# Mutating a minibinder against an isochorismatase family protein

The target is an isochorismatase family protein from Actinomyces sp. oral taxon 170.

Target sequence: MKFLWRYIGEGRMAIQSIEAYTFPSEDEISEAQPLWRVKGEGLTVLVHDVQRYFIDPYEQPLRSKLLTNIARIVQAARVAGYEVIYTAQPGGMTPVQRGLLFDVWGPGMDTEQAHTEIAHAVRPEQDERVFTKWRYSAFHGNDLWPHLQDRNCKELVVCGVYASVGILATCIESFSNDVRTFVPFDGIAGFDRVSHVSTCRYLNQNASAVLSTDSLITDILKEQGK

Starting binder sequence: RNKEEMKKFLKDYKAEFKELNGDGEEDEEIKKILDELEEAFNSGGSEEKILDVIAKIFELAVEKDEENDSNDDLIDIVLELFARLLKAF

Backbone model:
């Protein structure tokens, strides 16, 4: 079993502290242009699993830098008139709900807001939907796909955690649904720098446009949906 | 064309920001960054430079929010600043 979670007493489980690392550079990911560029075709920003349980393990300055970049992307999308949506895992999953996640990650988060709450810096506005996250892919077991179809979403920005697991799986399923993904390499985070770079390289080659937060914001504002 | 409207906005925003946040040491850091932003506008700085300074304000606000729950309004103030700047473009 990997050391990705541990007992913290009295039957509680927690994700181990994640040592701060620097975000990948563009050179580490690719010298080529991204697979595609934002065209403003129903663009939606997905803030993926940015909950206290998942992000509190990050040491500073990584945690704050990640949240800053996500907050900037979210605000740019809102101003440009694009939709922002969220995923969040429920606290207190039953064994059936948890499934194989239990084998890898243990029982998961409690029902307390100290675990389930989406980080304040990126919190949803009242009209922004939060979809229940059940497995690695954000599309699994909820209404995310019908929602994107109803809005004619052809472009999905995927930011949040964890890069090599839920982010990766979500981008692959989005590809299978013919929705182009955009992944800010400094608007996602993983468990260490090596896996983060590795995920970005894989996605950039096979499934996603991987670019900086700054470049993504520039593209979002240039194409303004309104 | 919108630069004069932006200058007026930044003046008004700095005054409003100062009124909301008082005179603490954190205000000095934020005040310096806001002064840097105004200087970038006055010197005819590029949109890239202006957005870079805004990113510094965001980062400071997020750091304080992650370390001090009592200053929740700072994130909202910075989000509003960013929204207004983007609409001026």
């Amino acid at each position: 079993m990997k050391f990705l979670w541990r007992y913290i007493g009295e039957g509680r489980m927690a994700i181990q502290s994640i040592e701060a690392y620097t975000f990948p550079s563009e050179d580490e990911i690719s010298e080529a242009q991204p697979l595609w560029r934002v065209k403003g075709e129903g663009l939606t920003v997905l803030v993926h699993d940015v909950q206290r349980y998942f992000i509190d393990p990050y040491e500073q300055p990584l945690r704050s830098k990640l949240l800053t970049n996500i907050a900037r992307i979210v605000q740019a999308a809102r101003v440009a008139g694009y939709e922002v949506i969220y995923t969040a895992q429920p606290g207190g999953m039953t064994p059936v709900q948890r499934g194989l996640l239990f084998d890898v990650w243990g029982p998961g988060m409690d029902t307390e807001q100290a675990h389930t709450e989406i980080a304040h810096a990126v919190r949803p506005e009242q009209d922004e939907r939060v979809f229940t996250k059940w497995r690695y892919s954000a599309f699994h077991g909820n209404d995310l796909w019908p929602h994107l179809q109803d809005r004619n979403c052809k472009e999905l920005v995927v930011c949040g955690v964890y890069a090599s697991v839920g982010i990766l799986a979500t981008c692959i399923e989005s590809f299978s649904n013919d929705v182009r993904t955009f992944v800010p390499f400094d608007g996602i985070a993983g468990f260490d720098r090596v896996s983060h770079v590795s995920t970005c390289r894989y996605l950039n080659q096979n499934a996603s446009a991987v670019l900086s937060t700054d470049s993504l914001i520039t593209d979002i504002l240039k194409e303004q949906g309104k | 064309r919108n630069k004069e409207e932006m200058k007026k906005f930044l003046k008004d925003y700095k005054a409003e920001f100062k009124e909301l946040n008082g005179d603490g040491e954190e205000d000095e850091e934020i005040k310096k960054i806001l002064d840097e932003l105004e200087e970038a506008f006055n010197s005819g700085g590029s949109e890239e430079k202006i957005l870079d300074v805004i990113a510094k304000i965001f980062e400071l606000a997020v750091e304080k929010d992650e370390e001090n729950d009592s200053n929740d309004d700072l994130i909202d103030i910075v989000l509003e600043l960013f929204a207004r700047l983007l609409k001026a473009f």

Nothing here was measured: all structures and outcomes are computed predictions.

## Step 1: I75V

Binder Ile75, on helix 4, rests against target His120 and Ala121. Is the I75V variant expected to keep, gain or lose binding?

Result: It is expected to keep it, and the starting design remains the running best. Valine still reaches target Ala121 but no longer His120, so a smaller nonpolar side chain seems to suffice.

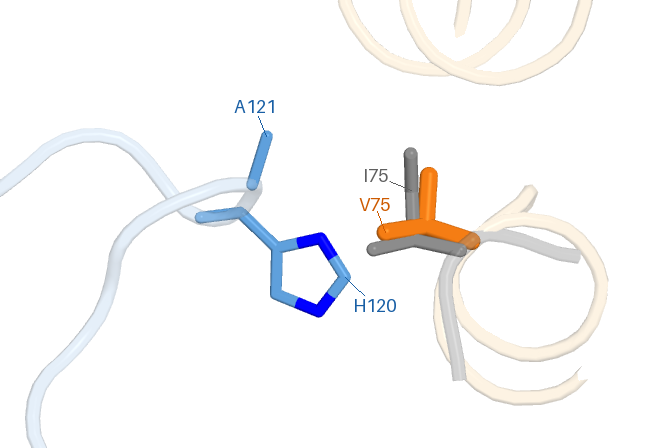
I75V beside target His120 and Ala121, with the old side chain gray, the new one orange and target residues blue. Only one of the repeated predictions is pictured each time, with dashes for its possible hydrogen bonds; the text follows the consensus of the predictions, so the two can differ.

## Step 2: E66Q

Binder Glu66, on helix 3, forms salt bridges with target Arg52 and Arg63, touches Leu67 and lies near the like-charged Asp56. True or false: E66Q is predicted to outperform the running best.

Result: False, it is predicted to underperform and is dropped. Glutamine hydrogen-bonds to target Arg63 and touches Leu67, but a neutral amide probably cannot make up for the lost salt bridges.

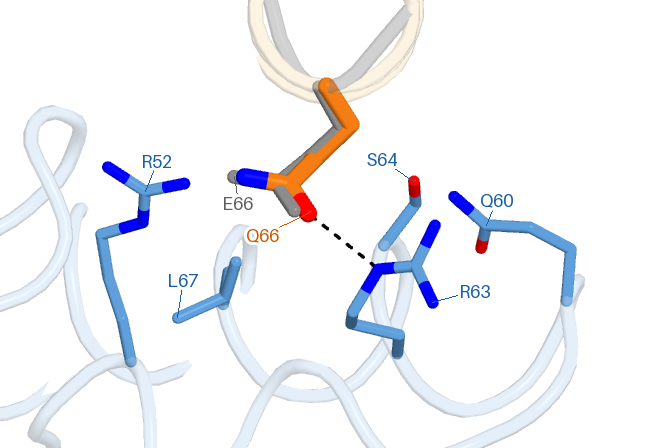
E66Q with target Arg52, Arg63 and Leu67.

## Step 3: V62S

Binder Val62, on helix 3, nestles among target Ser64, Leu67 and Thr68. Is V62S worth pursuing for binding?

Result: No, predicted binding is far worse. The binder can no longer be placed reliably on the target, so new contacts are unknown. Small, polar serine probably gives up important nonpolar packing.

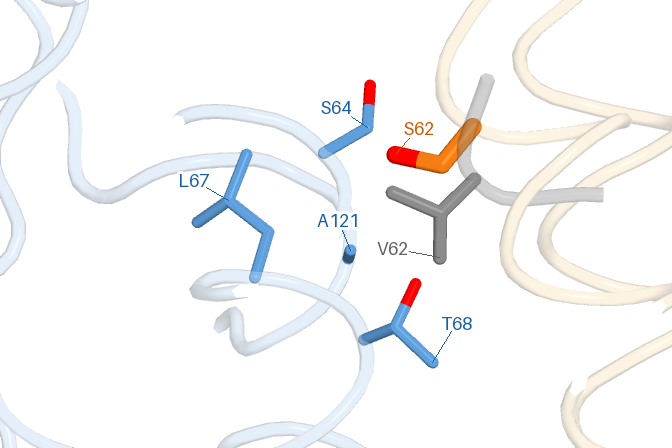
V62S with target Ser64, Leu67, Thr68 and Ala121.

## Step 4: A83S

Binder Ala83, on helix 4, only grazes target Gln75 and Val79. If A83S were adopted, would it be worth keeping?

Result: Not especially; modelled binding barely changes, and alanine stays. Serine adds a hydrogen bond to target Gln75, which may do little more than replace bonds to water.

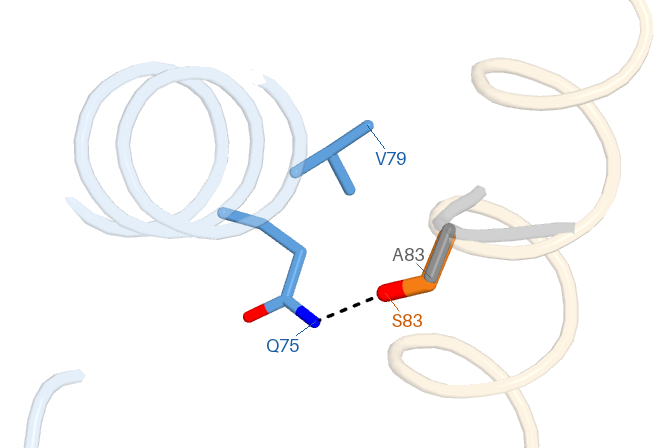
A83S with target Gln75 and Val79.

## Step 5: A55K

Binder Ala55, on helix 3, lies against target Arg72. How would you evaluate the effect of A55K on affinity?

Result: Predicted affinity increases, and A55K joins the running best. Lysine lies against target Arg72 despite their shared positive charge. Elsewhere, binder Phe58 and Glu59 gain contact with target Thr68, and binder Ala83 with target Gln75. This broader packing may outweigh the repulsion.

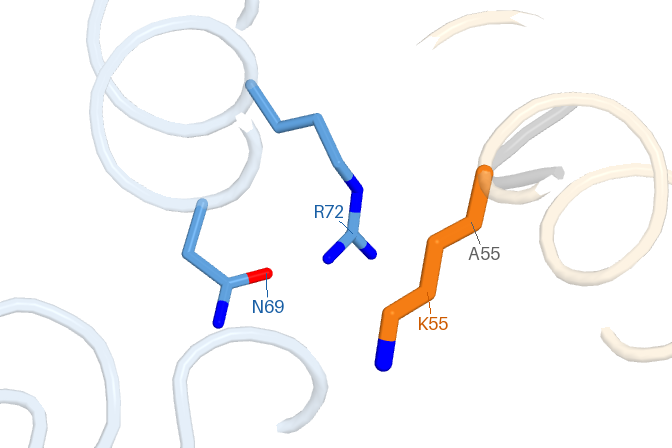
A55K with target Asn69 and Arg72.

## Step 6: V62H

Binder Val62 sits against target Ser64, Leu67 and Thr68. Would you expect V62H to keep, gain or lose binding?

Result: It is predicted to lose binding, so valine stays. Histidine touches target Ser64 and Leu67 but not Thr68. Although some contacts form elsewhere, binder Asp65 loses target His120, and binder Glu66 loses its salt bridge to target Arg52. The bulky, polar ring probably fits poorly and disturbs its neighbours.

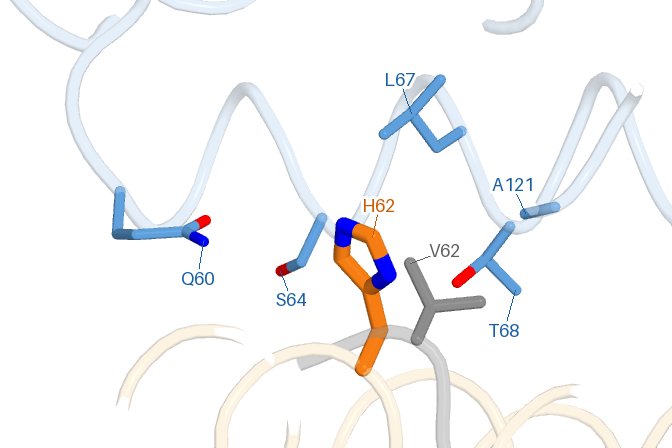
V62H with target Ser64, Leu67 and Thr68.

## Step 7: F82L

Binder Phe82, on helix 4, contacts target Arg72 and Gln75. True or false: F82L would beat the running best in predicted binding.

Result: False, it is predicted to bind worse and is set aside. Leucine reaches the same residues, and binder Lys87 gains target Val79, but binder Ile75 and Ala83 lose target Ala121 and Gln75, respectively. The shape of the phenyl ring may help seat helix 4.

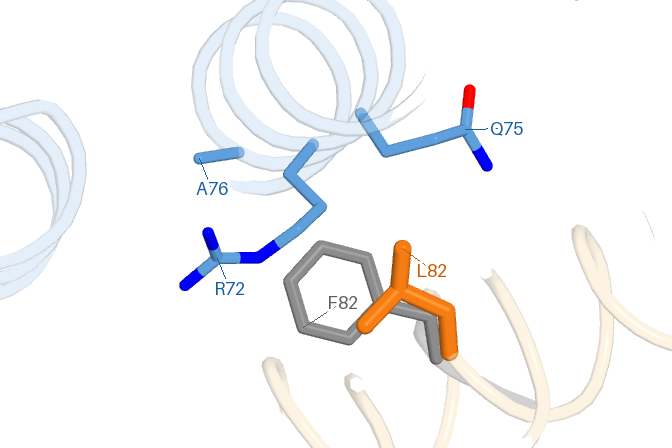
F82L with target Arg72, Gln75 and Ala76.

## Step 8: L86A

Binder Leu86, on helix 4, meets a nonpolar patch of target Ala76, Val79 and Leu221. Is the L86A variant worth pursuing?

Result: Yes, it is predicted to bind better, and the running best becomes A55K/L86A. Alanine touches only target Leu221. Binder Leu51 now reaches that residue too, and binder Phe82 gains target Ala76, though binder Ala83 loses target Gln75. Less bulk may let the surrounding side chains settle closer.

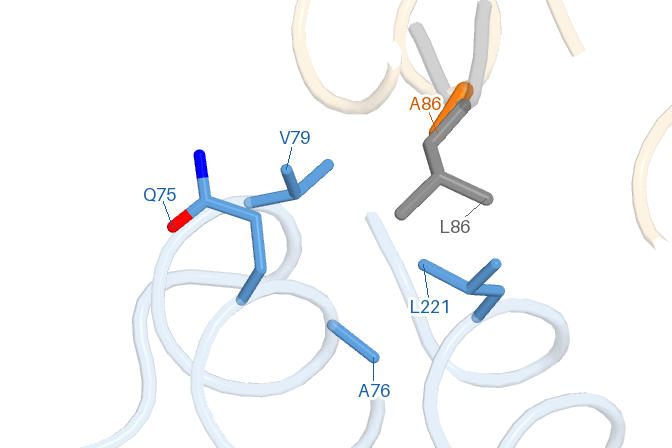
L86A with target Ala76, Val79 and Leu221.

## Step 9: E63L

Binder Glu63, on helix 3, makes only glancing contact with target Ser64. If E63L were adopted, would it be worth keeping for binding?

Result: Not especially; predicted binding hardly moves, and glutamate stays. Leucine does settle against target Ser64, but that small polar residue probably offers little nonpolar surface to bury.

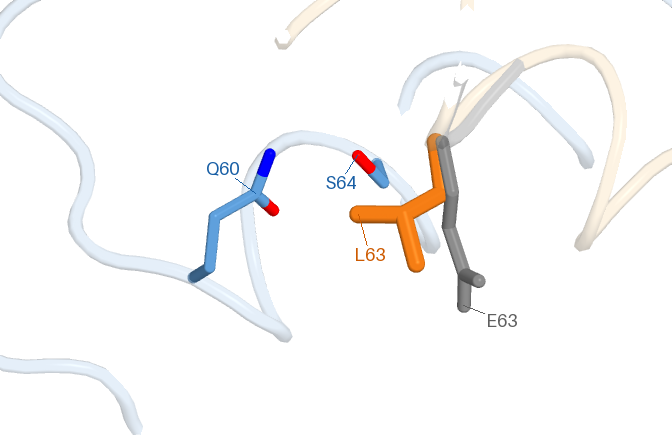
E63L with target Gln60 and Ser64.

## Step 10: E80K

Binder Glu80, on helix 4, just brushes target Gln75. What effect is E80K expected to have on affinity?

Result: Computed affinity decreases, and the mutation is dropped. Lysine touches target Gln75 just as lightly, so the contacts do not explain the loss. A longer-range effect of reversing the charge is possible.

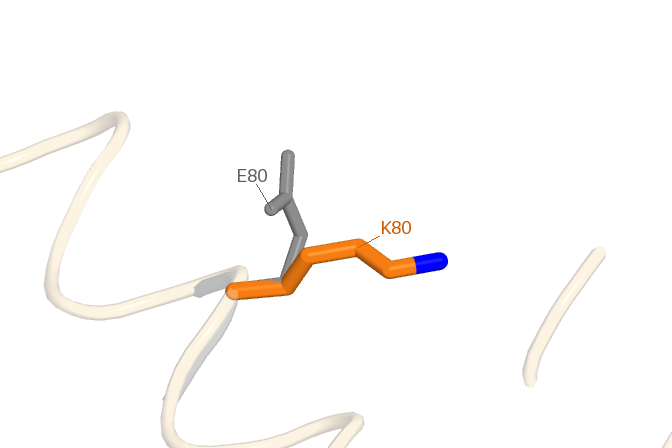
E80K, with no target residue close enough to be drawn.

## Step 11: A83S

In the A55K/L86A background, binder Ala83 is in marginal contact with target Gln75 and Val79. Is A83S expected to keep, gain or lose binding here?

Result: It is expected to keep it, and the running best stands. The hydrogen bond to target Gln75 forms again, with no clear benefit in either background.

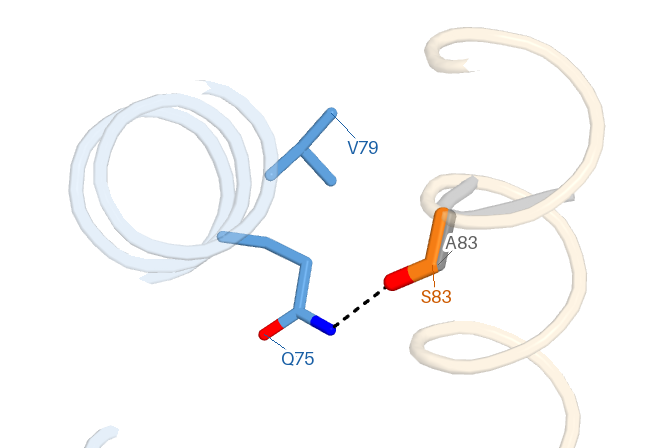
A83S with target Gln75 and Val79.

## Step 12: A88N

Binder Ala88, at the end of helix 4, has no consistent contact with the target. True or false: A88N would outperform the running best in modelled binding.

Result: False, the two are predicted to tie, and alanine stays. Asparagine finds no lasting partner either, which probably explains the tie.

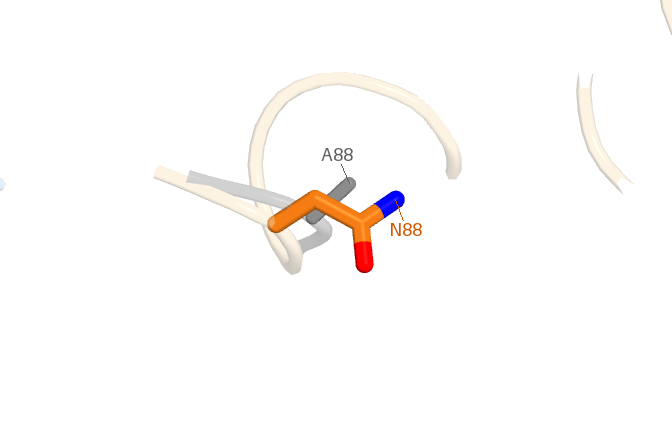
A88N, with no target residue near enough to show.

## Step 13: I75T

Binder Ile75 leans on target His120 and Ala121. Is I75T worth pursuing for binding?

Result: No, it is predicted to bind much worse. Threonine holds no stable target contact, and the backbone hydrogen bond between binder Leu79 and target Gln75 disappears, although binder Phe58 and Val62 gain contacts. Because the similarly sized valine is tolerated, the polar hydroxyl is the likely problem.

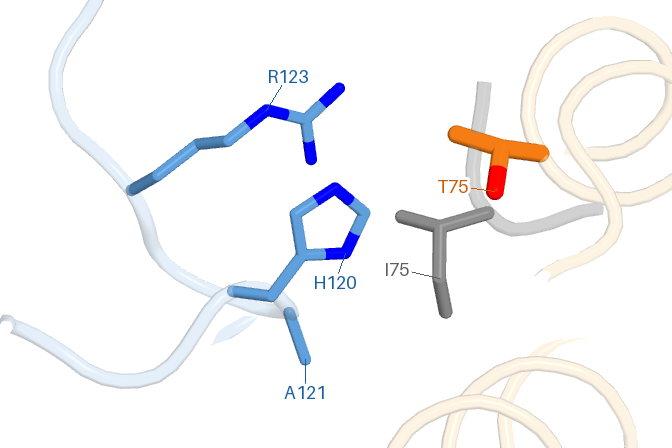
I75T with target His120, Ala121 and Arg123.

## Step 14: D72H

Binder Asp72, on helix 4, touches and hydrogen-bonds to target His120. If D72H were adopted, would it be worth keeping?

Result: No, predicted binding declines sharply. Histidine touches target His120 without the hydrogen bond. Binder Asp76 bonds to that residue instead, but binder Asp65 lets go of it, and binder Leu51 loses target Leu221. A compact carboxylate probably suits this polar network better than a ring.

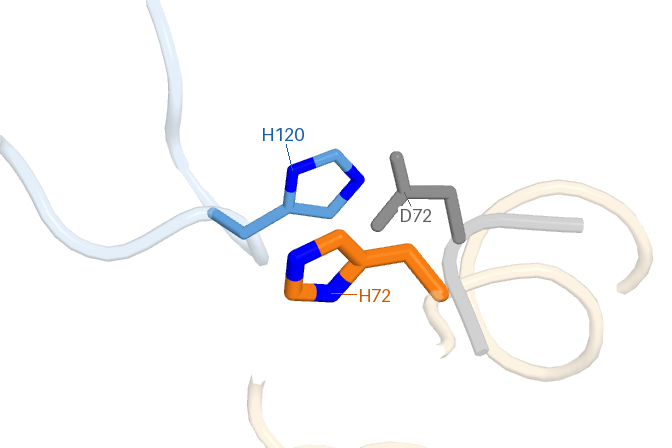
D72H with target His120.

## Step 15: A83Y

Binder Ala83 scarcely reaches target Gln75 and Val79. How would you evaluate the effect of A83Y on affinity?

Result: There is no discernible effect on predicted affinity, so alanine stays. Tyrosine rests on target Val79, and binder Lys87 hydrogen-bonds to that residue's backbone. With serine also neutral, position 83 seems to lie at a tolerant edge of the interface.

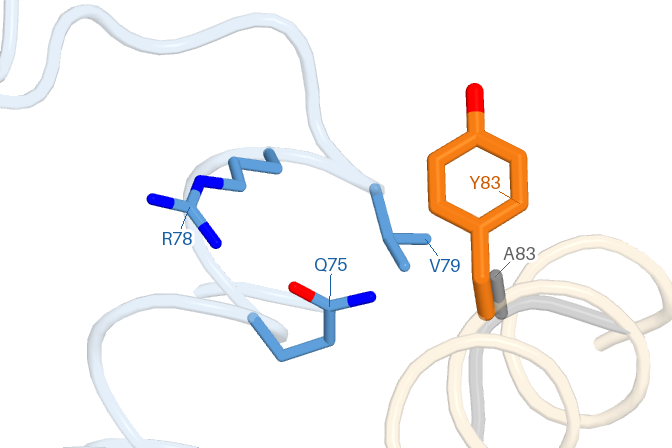
A83Y with target Gln75, Arg78 and Val79.

## Step 16: F82Y

In the running best, binder Phe82 contacts target Gln75, Ala76 and Val79. Is F82Y expected to keep, gain or lose binding?

Result: It is expected to lose a great deal, and phenylalanine stays. Tyrosine trades target Val79 for Arg72. Binder Lys55 gains a salt bridge with target Asp214, but binder Leu51 and Glu59 lose target Leu221 and Thr68, respectively. The added hydroxyl may fit badly in this largely nonpolar site and shift the binder.

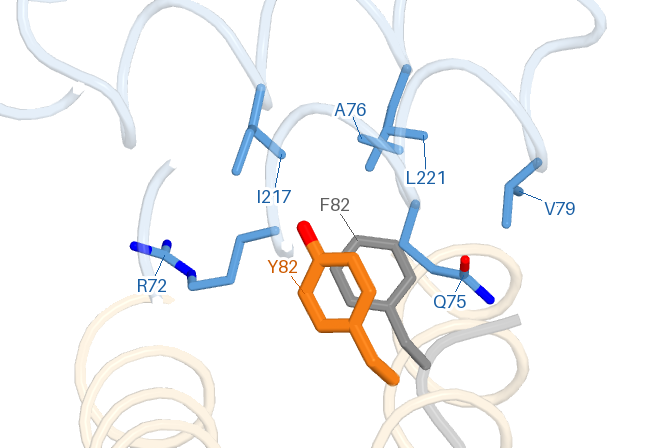
F82Y with target Arg72, Gln75, Ala76 and Val79.

## The final design

The best design overall is A55K/L86A, which is predicted to bind far better than the start and has a confidently modelled interface.

Final sequence: RNKEEMKKFLKDYKAEFKELNGDGEEDEEIKKILDELEEAFNSGGSEEKILDVIKKIFELAVEKDEENDSNDDLIDIVLELFARLAKAF

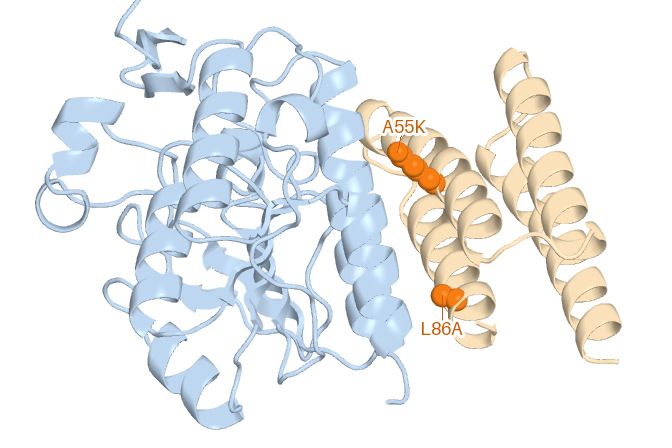
The final complex, with the target pale blue, the binder pale orange and the A55K/L86A side chains as orange spheres.

## What this target wants from a binder

The predictions favor closely fitted nonpolar side chains on binder helices 3 and 4: valine at 62 against target Ser64 and Thr68, isoleucine or valine at 75 against target Ala121, and phenylalanine at 82 against target Gln75, Ala76 and Val79. They also favor acidic residues at binder position 66, facing target Arg52 and Arg63, and at 72, facing target His120. Binder Phe58, Asp65, Asp76 and Leu79 also sit in the interface, but their importance is untested.

The predicted gains come from lysine at binder position 55 and alanine at 86, both probably through better packing of other residues. Extra contacts at binder positions 63 and 83 bring no clear benefit.

In the binder, the predictions most strongly disfavor a hydroxyl at 62, 75 or 82 and histidine at 72. They also argue against histidine at 62, leucine at 82, neutralizing Glu66 and reversing the charge of Glu80.